Reshaping a nanobody for a PadR family regulator

A tryptophan, with its broad indole ring, sits among the leucines and valines of one helix in the site studied here. The site belongs to a PadR family transcriptional regulator from a Candidatus Heimdallarchaeota archaeon, and the binder is a nanobody (VHH). All structures and binding effects below are computed estimates that only experiments could confirm.

Target sequence, possibly one domain of the protein: MERKHPHRPMSPFRPHMPFGPKLVKELSRLVFLWTISEESEGITGYELQKNYQAKQTTVYRVLKGMEDKELLTSEETIVKGRAQRLYKITDKGNEHLVELREKWTTRIAFLTEITPFGKHPPPIFRRRSRIHDYLNKVETKEEMLEFLDEYKNHINRRKTQLESRIKHYEENLVKLDEISKKVSEKETFDQEDKEQLVQEYFK

Starting nanobody: EVQLVESGGGLVQTGGSLRLSCTASGSILAFIIIGWYRQVPGTQYELVAGITLFGETNYEDSVKGRFTISRDNAKNTLYLQMNSLKPEDTGMYYCAGLRVLDFGLSWGQGTQVTVSS

The predicted pose of the binder on its target:
């Protein structure tokens, strides 16, 4: 049964993560800062742990790192009879959050274009019971040829989908090279320059 | 782990509409990408629609213009508005998301959508 805890419906390809530990840490910082920024009265590490279902050690490291950089302040308080630290975002933290959101908007959009998260169902022949059931019922040459033709058509359709996606990536790479060139040619880079380039790439 | 619970499925006639909901047990911001999958009668799951952390959406070609994915961060809820439904849309619809902190996959238990002639 595929319900309750389906194994990943994705193909045998797990997402190929371009993210190293440094970028994962940066993304963790982004989401924690974002969550904290929405809590005007502050939030505890325990509440963040619950929100993200994360290990305490992970939460502590991220929060400590951000507090050391003055992105957060904290104070001890009593929550449900226990001393806990209540975290609030600083003005510097809000500025950093804006920077991280802008930076990661492009990266996450790019990620959805290059990773097969949820877009690649298992190949049909990996559904053993269905393909094997059909093949067990094939009795004639004509039936086998018909199956092979249908399967070829299925494969060709998948091939066409992949070719279309590759073309899309190639077009995006060309646009990014153009953007990189335009940025490298600027002596200065102000808000108007940024808006112009974003409009050209994201129209 | 953050759990996802779907609702809103049911029986509807061709041309009708349904709105699916997916409520997270924690923050919806826990997901880099969250979306809807369906298992059409047969053997395959397919991505129906997804939305990134920053609200960028992606749709399977067969549902573009008919389905709309959205989310409400305050309610930690993801929605799929399905319009102009066709019998081909019949299937079990799952909410699924890629978690930001460990890149693990969270799945719901599914909600049945049945579109009759």
């Amino acid at each position: 049964m595929e319900r309750k805890h389906p194994h990943r419906p994705m193909s045998p390809f797990r997402p190929h993560m371009p993210f190293g530990p440094k970028l994962v840490k940066e993304l963790s910082r982004l989401v924690f800062l974002w969550t904290i920024s929405e809590e005007s009265e502050g939030i505890t590490g325990y509440e963040l742990q619950k929100n993200y279902q994360a290990k305490q050690t992970t939460v502590y490291r991220v929060l400590k790192g951000m507090e050391d950089k003055e992105l957060l302040t904290s104070e001890e308080t009593i929550v449900k009879g226990r001393a806990q630290r209540l975290y609030k975002i600083t003005d510097k933290g809000n500025e950093h959050l804006v920077e991280l959101r802008e930076k990661w908007t492009t990266r996450i959009a790019f990620l959805t274009e290059i990773t097969p998260f949820g877009k690649h169902p298992p190949p049909i022949f990996r559904r053993r019971s269905r393909i094997h059931d059909y093949l067990n019922k094939v009795e004639t040459k004509e039936e086998m040829l018909e199956f092979l033709d249908e399967y070829k058509n299925h494969i060709n359709r998948r091939k066409t989908q992949l070719e279309s996606r590759i073309k899309h990536y190639e077009e995006n790479l060309v646009k990014l090279d153009e953007i990189s060139k335009k940025v490298s040619e600027k002596e200065t880079f102000d808000q108007e320059d940024k808006e112009q380039l974003v409009q050209e790439y994201f129209k | 782990e953050v759990q996802l619970v779907e609702s809103g499925g049911g029986l509807v006639q061709t041309g009708g509409s349904l709105r699916l909901s997916c409520t997270a047990s924690g923050s919806i911001l826990a997901f880099i990408i969250i979306g809807w999958y369906r298992q059409v009668p047969g053997t395959q799951y397919e991505l129906v629609a997804g939305i990134t952390l920053f609200g960028e959406t992606n749709y399977e070609d067969s549902v573009k213009g008919r389905f709309t994915i959205s989310r409400d961060n305050a309610k930690n809820t993801l929605y799929l508005q399905m319009n102009s439904l066709k019998p081909e849309d019949t299937g079990m619809y799952y909410c699924a998301g890629l978690r930001v902190l460990d890149f693990g996959l969270s799945w719901g238990q599914g909600t049945q959508v049945t579109v009759s002639s």

Residues are numbered sequentially along each chain, with no antibody numbering scheme. Every swap is in the binder, and each trial is built on and compared with the running best, which begins as the starting nanobody.

Trial 1. Problem: Would L29I+L98T, in CDR1 and CDR3, be a predicted gain or loss for binding? Solution: Neither one. Binder Leu29 rests against target Trp34, and isoleucine keeps that contact while also reaching Thr35. Binder Leu98 only grazes target Phe117, and threonine similarly grazes Thr115. The binder moves, and its Tyr37 loses a hydrogen bond to the backbone of target Phe117. These small changes may offset one another, and neither swap is kept.

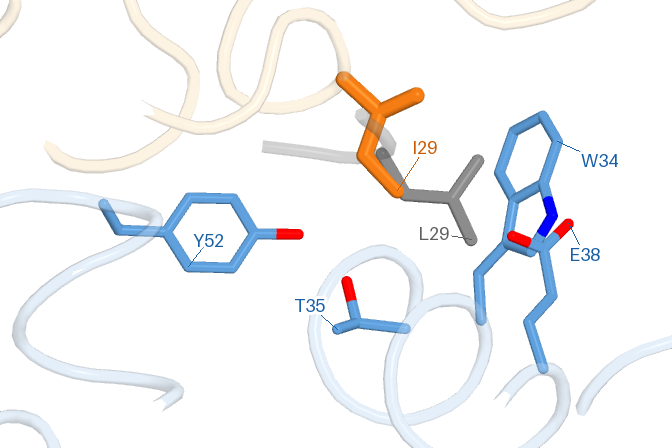
L29I beside target Trp34, Thr35, Glu38 and Tyr52, with the old side chain gray, the new one orange and the target's residues blue. Throughout, dashed lines are the polar contacts of just the one model drawn; the description keeps to bonds found in a majority of the models.

Trial 2. Problem: True or false: with F54S in CDR2, the binder is predicted to bind less well than the running best. Solution: False; predicted binding is about as good. Binder Phe54 lies among target Leu30, Trp34, Arg101, Trp104, Thr105 and Ile108, a largely nonpolar setting that suits a ring, whereas serine retains only Thr105. As the binder repositions, its Ser27 meets target Tyr52 and its Phe103 leaves target Val24. The contacts do not explain why losing the ring costs so little. Phe54 stays.

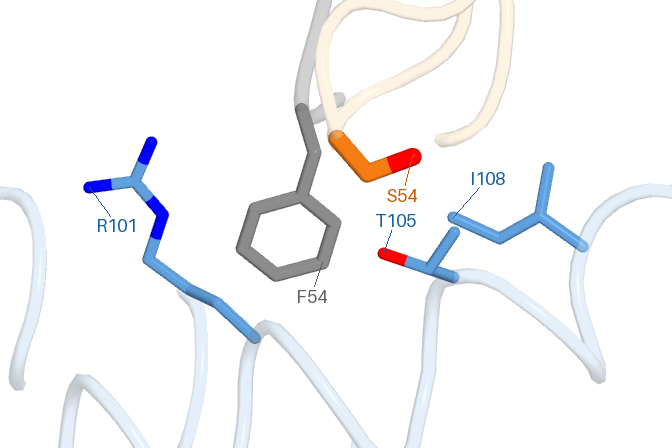
F54S near target Arg101, Thr105 and Ile108, with the old binder laid onto the new pose.

Trial 3. Problem: Is the CDR2 variant L53Y+F54V predicted to strengthen or weaken binding? Solution: Predicted to weaken it. Binder Leu53 ordinarily touches target Val31, Trp34 and Ile108, right beside Phe54. The variant cannot be placed reliably, so its contacts are unknown. Tyrosine brings bulk and a hydroxyl to a greasy surface, and valine branches close to the backbone; either could be unfavorable, but the pair cannot be separated. Both are dropped.

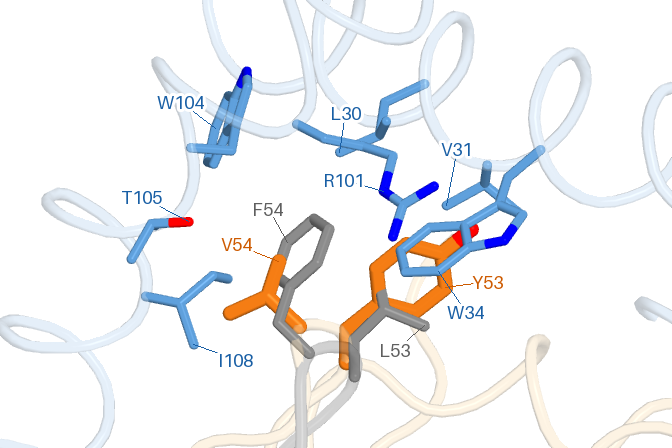
L53Y+F54V with target Leu30, Val31, Trp34, Arg101, Trp104, Thr105 and Ile108.

Trial 4. Problem: Does predicted binding survive F54L+L101Y, in CDR2 and CDR3, intact? Solution: No, it weakens. In the running best, binder Leu101 sits against target Ser28 and Tyr52, while the variant has no dependable modelled position. Since position 54 tolerates serine, the larger, more polar tyrosine at 101 is a reasonable suspect, though leucine at 54 is not tested alone. The running best is unchanged.

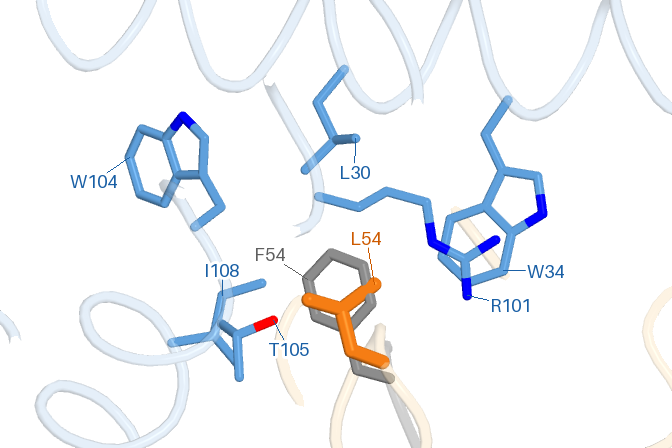
F54L among target Leu30, Trp34, Arg101, Trp104, Thr105 and Ile108.

Trial 5. Problem: Would V100L in CDR3 likely compromise the binder's predicted hold on the target? Solution: Yes, it likely would. Binder Val100 nestles among target Leu27, Val31 and Tyr52, and with leucine there no trustworthy arrangement of the complex emerges. Both side chains are hydrophobic, so shape is the probable issue: leucine is longer and branches farther out, which may not suit the space. Val100 is retained.

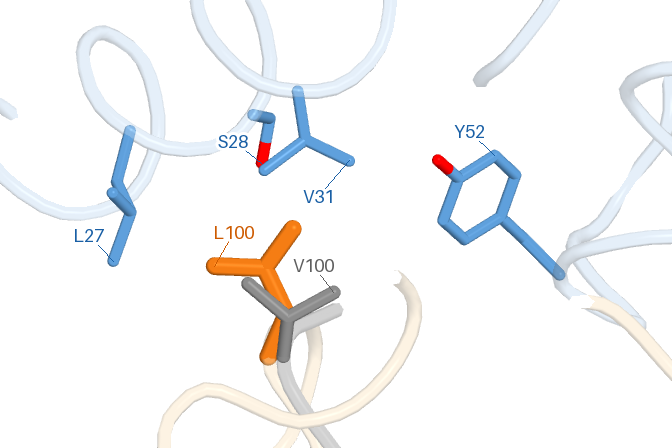
V100L with target Leu27, Ser28, Val31 and Tyr52.

Trial 6. Problem: Would F54G in CDR2 be a gain or a loss for computed binding? Solution: Neither one. Glycine gives up the ring's contacts and merely brushes target Thr105. The binder resettles, bringing its Ser27 against target Tyr52 and breaking the hydrogen bond from its Tyr37 to the target Phe117 backbone. Together with serine, this suggests that the starting design does not depend on the ring, however well surrounded it looks. The swap is not carried forward.

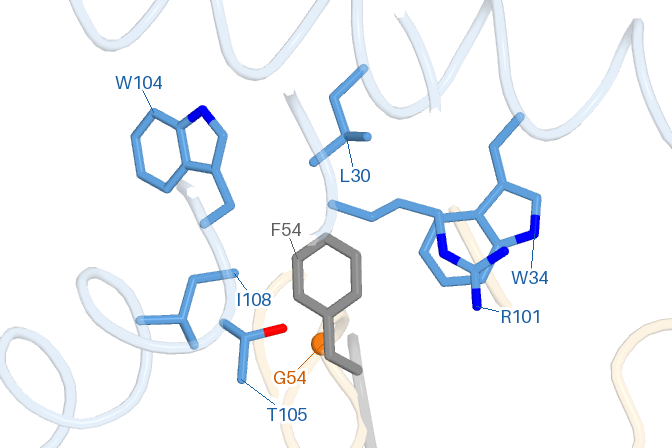
F54G with target Leu30, Trp34, Arg101, Trp104, Thr105 and Ile108.

Trial 7. Problem: True or false: with L101E+F103Y in CDR3, the binder is expected to bind less well than the running best. Solution: True, and the predicted loss is large. Binder Leu101 lies against target Ser28 and Tyr52, and binder Phe103 against target Met17, Phe19 and Val24. The variant's placement is too uncertain to give contacts. A carboxylate and a hydroxyl are costly to bury without partners, so added polarity on these mostly nonpolar surfaces is a plausible cause, with each swap's share unknown. Both are discarded.

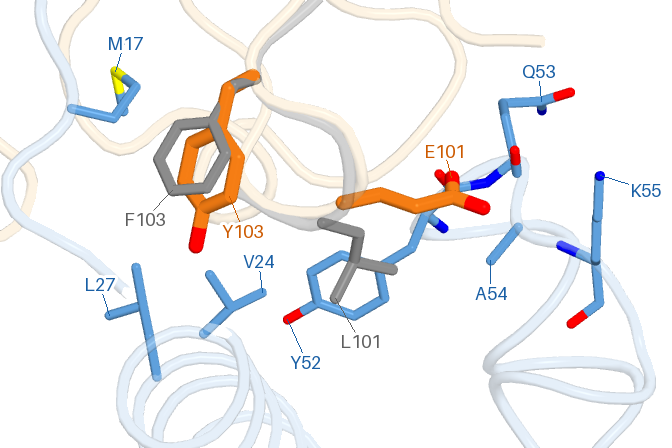
L101E+F103Y near target Met17, Val24, Leu27 and Tyr52, with the variant laid onto the earlier design's pose.

Trial 8. Problem: Is the CDR2 variant L53F predicted to strengthen or weaken binding? Solution: Neither; predicted binding stays about the same. Like leucine, phenylalanine touches target Val31 and Trp34, but it lacks the contact with Ile108, and the binder sits differently. This position seems able to accept a larger nonpolar group without profiting from it. Leu53 remains.

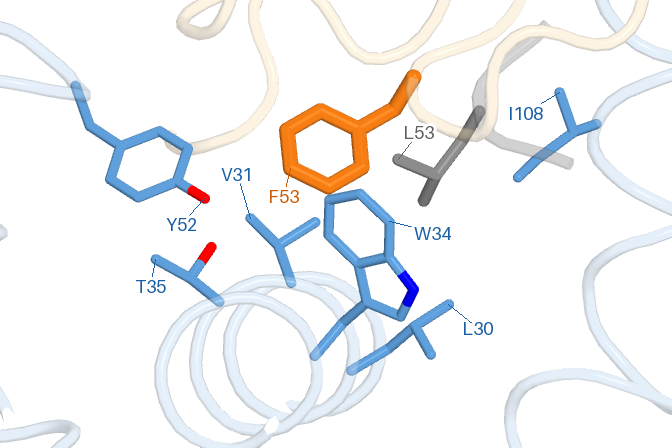
L53F beside target Val31, Trp34 and Ile108.

Trial 9. Problem: Does predicted binding survive L98I+F103M in CDR3 intact? Solution: Yes, and it improves. Binder Leu98 has only a glancing contact with target Phe117, and isoleucine has no consistent partner. Binder Met103 keeps target Met17 and Val24 but loses Phe19, as the binder adjusts its position. Flexible, nonpolar methionine may fit this patch more easily than a rigid ring, yet the contacts offer no clear explanation and neither swap can claim the credit alone. Both enter the new running best.

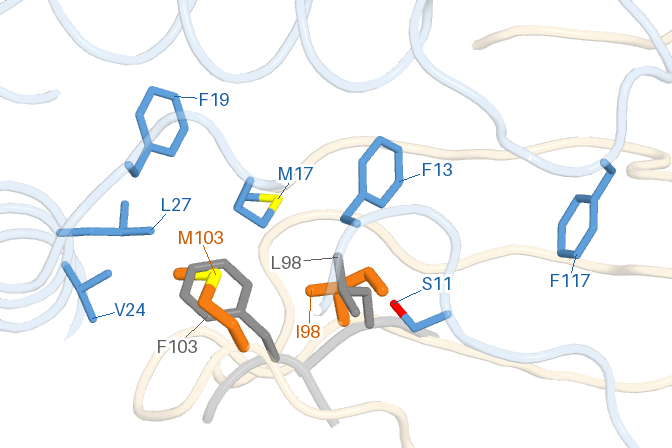
L98I+F103M with target Met17, Phe19, Val24 and Phe117.

Trial 10. Problem: Would I33V in CDR1 likely compromise the binder's modelled hold? Solution: Unlikely; the predicted hold stays about the same. Valine is isoleucine less a methyl group, and it touches target Thr112 just as isoleucine does, so that methyl appears dispensable. With a change in the binder's seating, its Leu105 meets target Phe117 and its Leu53 leaves target Ile108. The running best keeps Ile33.

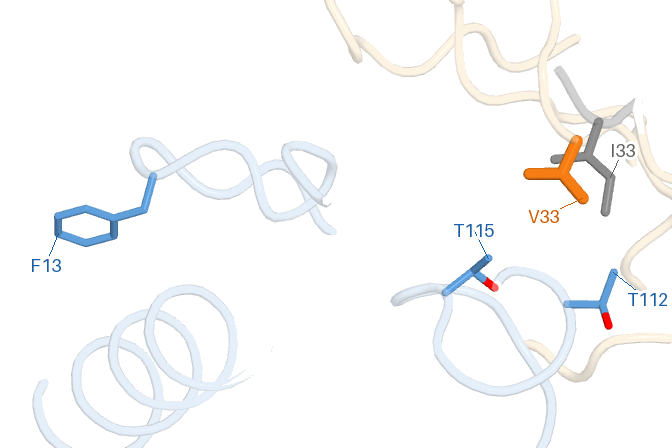
I33V with target Phe13, Thr112 and Thr115.

Trial 11. Problem: Would I33V+L105A, in CDR1 and CDR3, be a predicted gain or loss? Solution: A gain. Binder Leu105 has no stable target partner in the running best, whereas alanine sits against target Pro116, and binder Val33 now touches target Leu111 as well as Thr112. In the new arrangement, framework Tyr37 leaves target Phe117, lies against Thr115 and Pro116, and hydrogen bonds to the backbone of Ile114. Binder Leu53 again loses target Ile108. Because I33V alone is neutral, L105A makes the difference, at least alongside valine, perhaps because a small side chain lets the target loop settle closer. Both swaps join the running best.

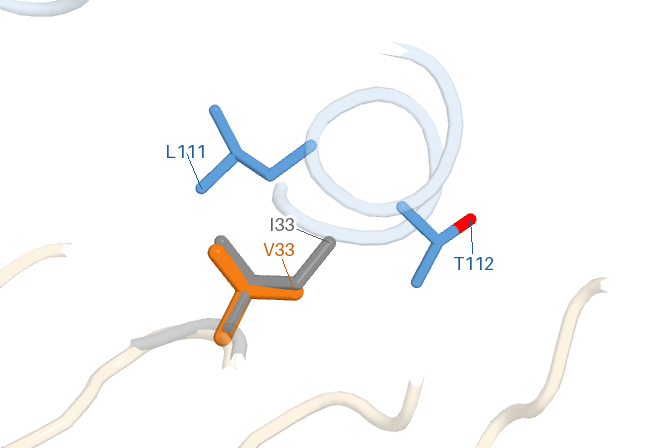
I33V against target Leu111 and Thr112, with the old binder laid onto the new pose.

Trial 12. Problem: True or false: with S27D+F54V, in CDR1 and CDR2, the binder is predicted to bind less well than the running best. Solution: True; predicted binding falls sharply. Binder Asp27 keeps serine's backbone hydrogen bond to target Asn51, adds a hydrogen bond to Thr35 and touches Tyr52. Binder Val54 retains only target Arg101 and Thr105. Other contacts appear, including binder Ile32 with target Phe19, so the contacts do not readily account for the loss. Partly burying aspartate's charge could be costly, but valine also features in the losing pair of trial 3, and neither is tested alone. Both are rejected.

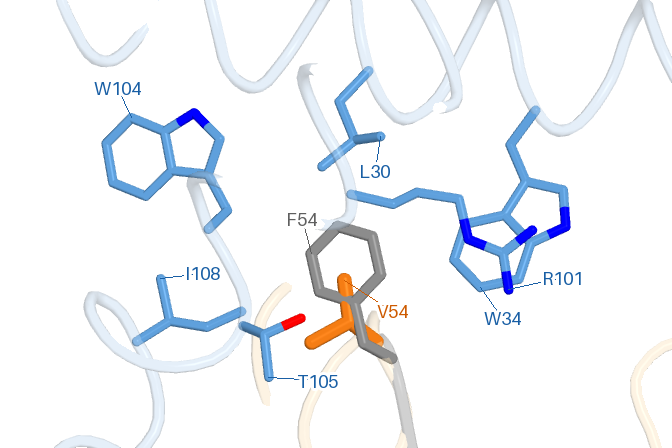
F54V with target Leu30, Trp34, Arg101, Trp104, Thr105 and Ile108, the old binder laid onto the new pose.

Trial 13. Problem: Is E56I+L101I, in CDR2 and CDR3, predicted to strengthen or weaken binding? Solution: Neither; predicted binding is much the same. Binder Glu56 touches target Thr105, and isoleucine extends that contact to Ala109. At binder position 101, isoleucine keeps target Phe32 but exchanges Ser28 and Tyr52 for Ala54. Framework Trp107 also loses target Pro116. The swaps could each be neutral or could cancel, and the pair is not adopted.

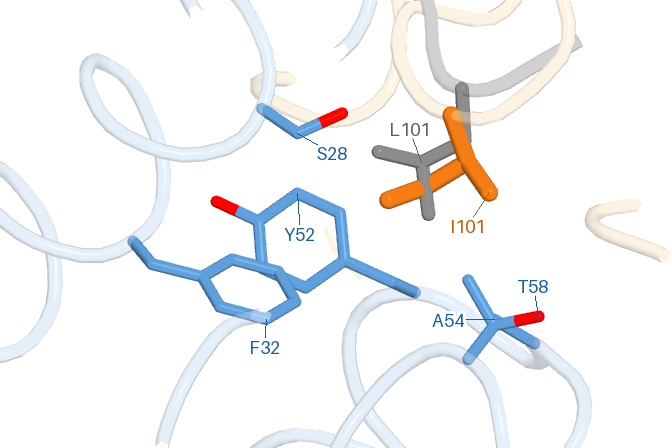
L101I with target Ser28, Phe32, Tyr52 and Ala54.

Trial 14. Problem: Does computed binding survive N58R+D102N, in CDR2 and CDR3, intact? Solution: No, it weakens. Binder Asn58 touches target Thr112 and hydrogen bonds to its backbone; arginine trades this for a salt bridge with Glu113. Binder position 102 only skims target Met17 either way. The binder is displaced, its Tyr37 loses the hydrogen bond to target Ile114, and its Ile98 and Ala105 part from target Pro116. The salt bridge apparently cannot repay the disruption along this loop, although D102N may contribute too. Neither swap is kept.

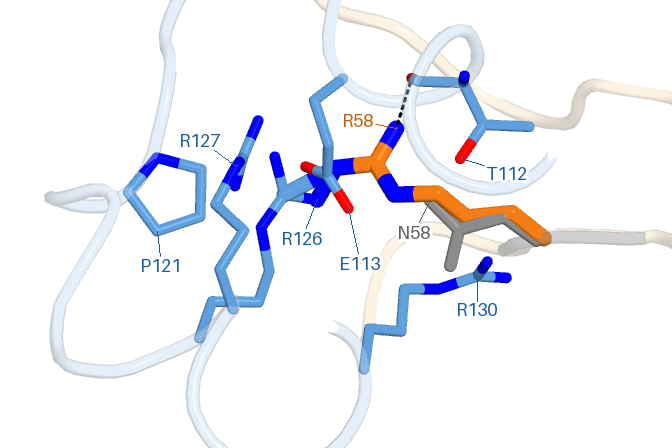
N58R near target Thr112 and Glu113, with the old binder laid onto the new pose.

Trial 15. Problem: Would F54M+A96V, in CDR2 and CDR3, likely compromise the predicted hold? Solution: Unlikely; it is expected to stay about the same. Binder Met54 keeps target Trp34, Arg101, Trp104 and Thr105 while giving up Leu30 and Ile108. Binder Ala96 is just within reach of target Pro116, and valine has no lasting contact. As the complex rearranges, binder Ser27 and Ile32 gain target Tyr52 and Phe19 respectively, while binder Leu101 loses target Phe32 and Tyr52. Methionine seems a passable substitute for the ring, but the running best stands.

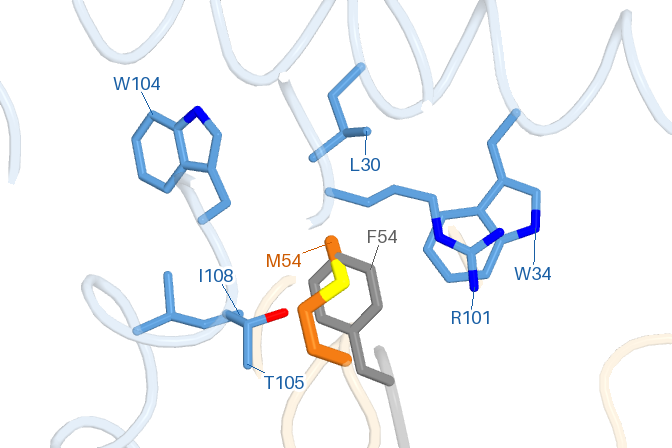
F54M among target Leu30, Trp34, Arg101, Trp104, Thr105 and Ile108.

Trial 16. Problem: Would E56I alone, in CDR2, be a gain or a loss for predicted binding? Solution: A gain. Isoleucine again spans target Thr105 and Ala109, where glutamate reaches only Thr105. The methyl groups of threonine and alanine plausibly suit a hydrocarbon neighbor better than a charged one. The gain comes despite binder Tyr45, Tyr94 and Met103 losing target His120, Pro121 and Pro18, respectively. Comparison with trial 13 suggests that L101I cancels the benefit there. E56I becomes part of the running best.

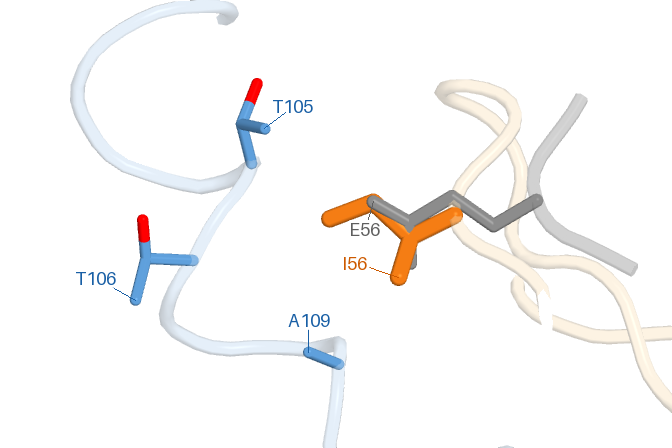
E56I beside target Thr105, Thr106 and Ala109.

Trial 17. Problem: True or false: with I51V+F54W in CDR2, the binder is expected to bind less well than the running best. Solution: True, by a wide predicted margin. Binder Ile51 makes faint contact with target Thr112, and valine makes none that persists. Binder Trp54 keeps target Leu30, Arg101 and Ile108 but loses Trp34, Trp104 and Thr105. The binder moves, pulling its Ile56 off target Thr105 and Ala109, while its Val100 takes up target Tyr52 and its Val2 lets go of it. The indole may be too bulky here, though I51V could share the blame. Both are dropped.

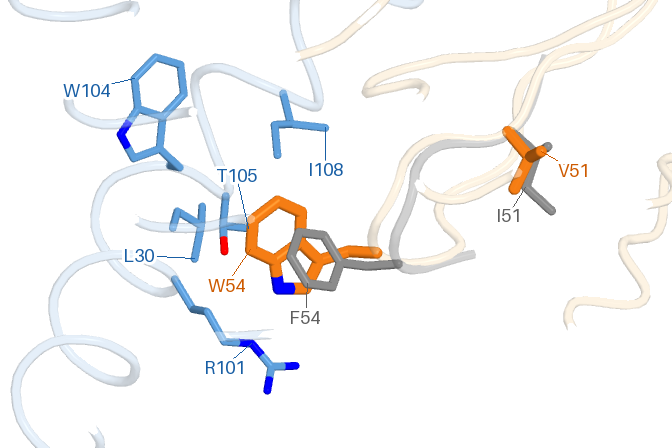
I51V+F54W near target Leu30, Arg101, Trp104, Thr105 and Ile108, with the old binder laid onto the new pose.

The best design overall comes from trial 16 and carries I33V+E56I+L98I+F103M+L105A. It is predicted to bind far better than the starting nanobody, and its modelled interface is of moderate confidence.

Final nanobody: EVQLVESGGGLVQTGGSLRLSCTASGSILAFIVIGWYRQVPGTQYELVAGITLFGITNYEDSVKGRFTISRDNAKNTLYLQMNSLKPEDTGMYYCAGIRVLDMGASWGQGTQVTVSS

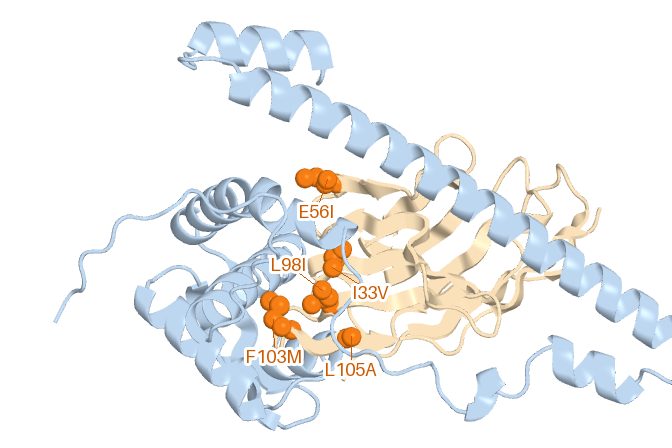
The whole final complex, with the target pale blue, the binder pale orange and the side chains that differ from the start as orange spheres.

Against this target, the predictions favor nonpolar side chains of well-matched size. In CDR3, they favor compact Val100 against target Leu27 and Val31, Leu101 against Ser28, Phe32 and Tyr52, and Met103, introduced together with Ile98, against Phe19 and Val24. In CDR2, they favor hydrophobic Ile56 over target Thr105 and Ala109. Binder Leu29, Leu53 and Phe54 surround target Trp34, though position 54 can accept much smaller residues, at least in the starting design.

Along the target stretch from Leu111 to Pro116, the predictions favor a small Ala105 paired with Val33, and preserving the hydrogen bonds from binder Tyr37 and Asn58 to the target backbone. They weigh against lengthening Val100 to leucine. With less certainty, since these swaps come only in pairs, they also weigh against tyrosine at binder positions 53, 101 and 103, charge at 27, 58 and 101, and valine, leucine or tryptophan at 54.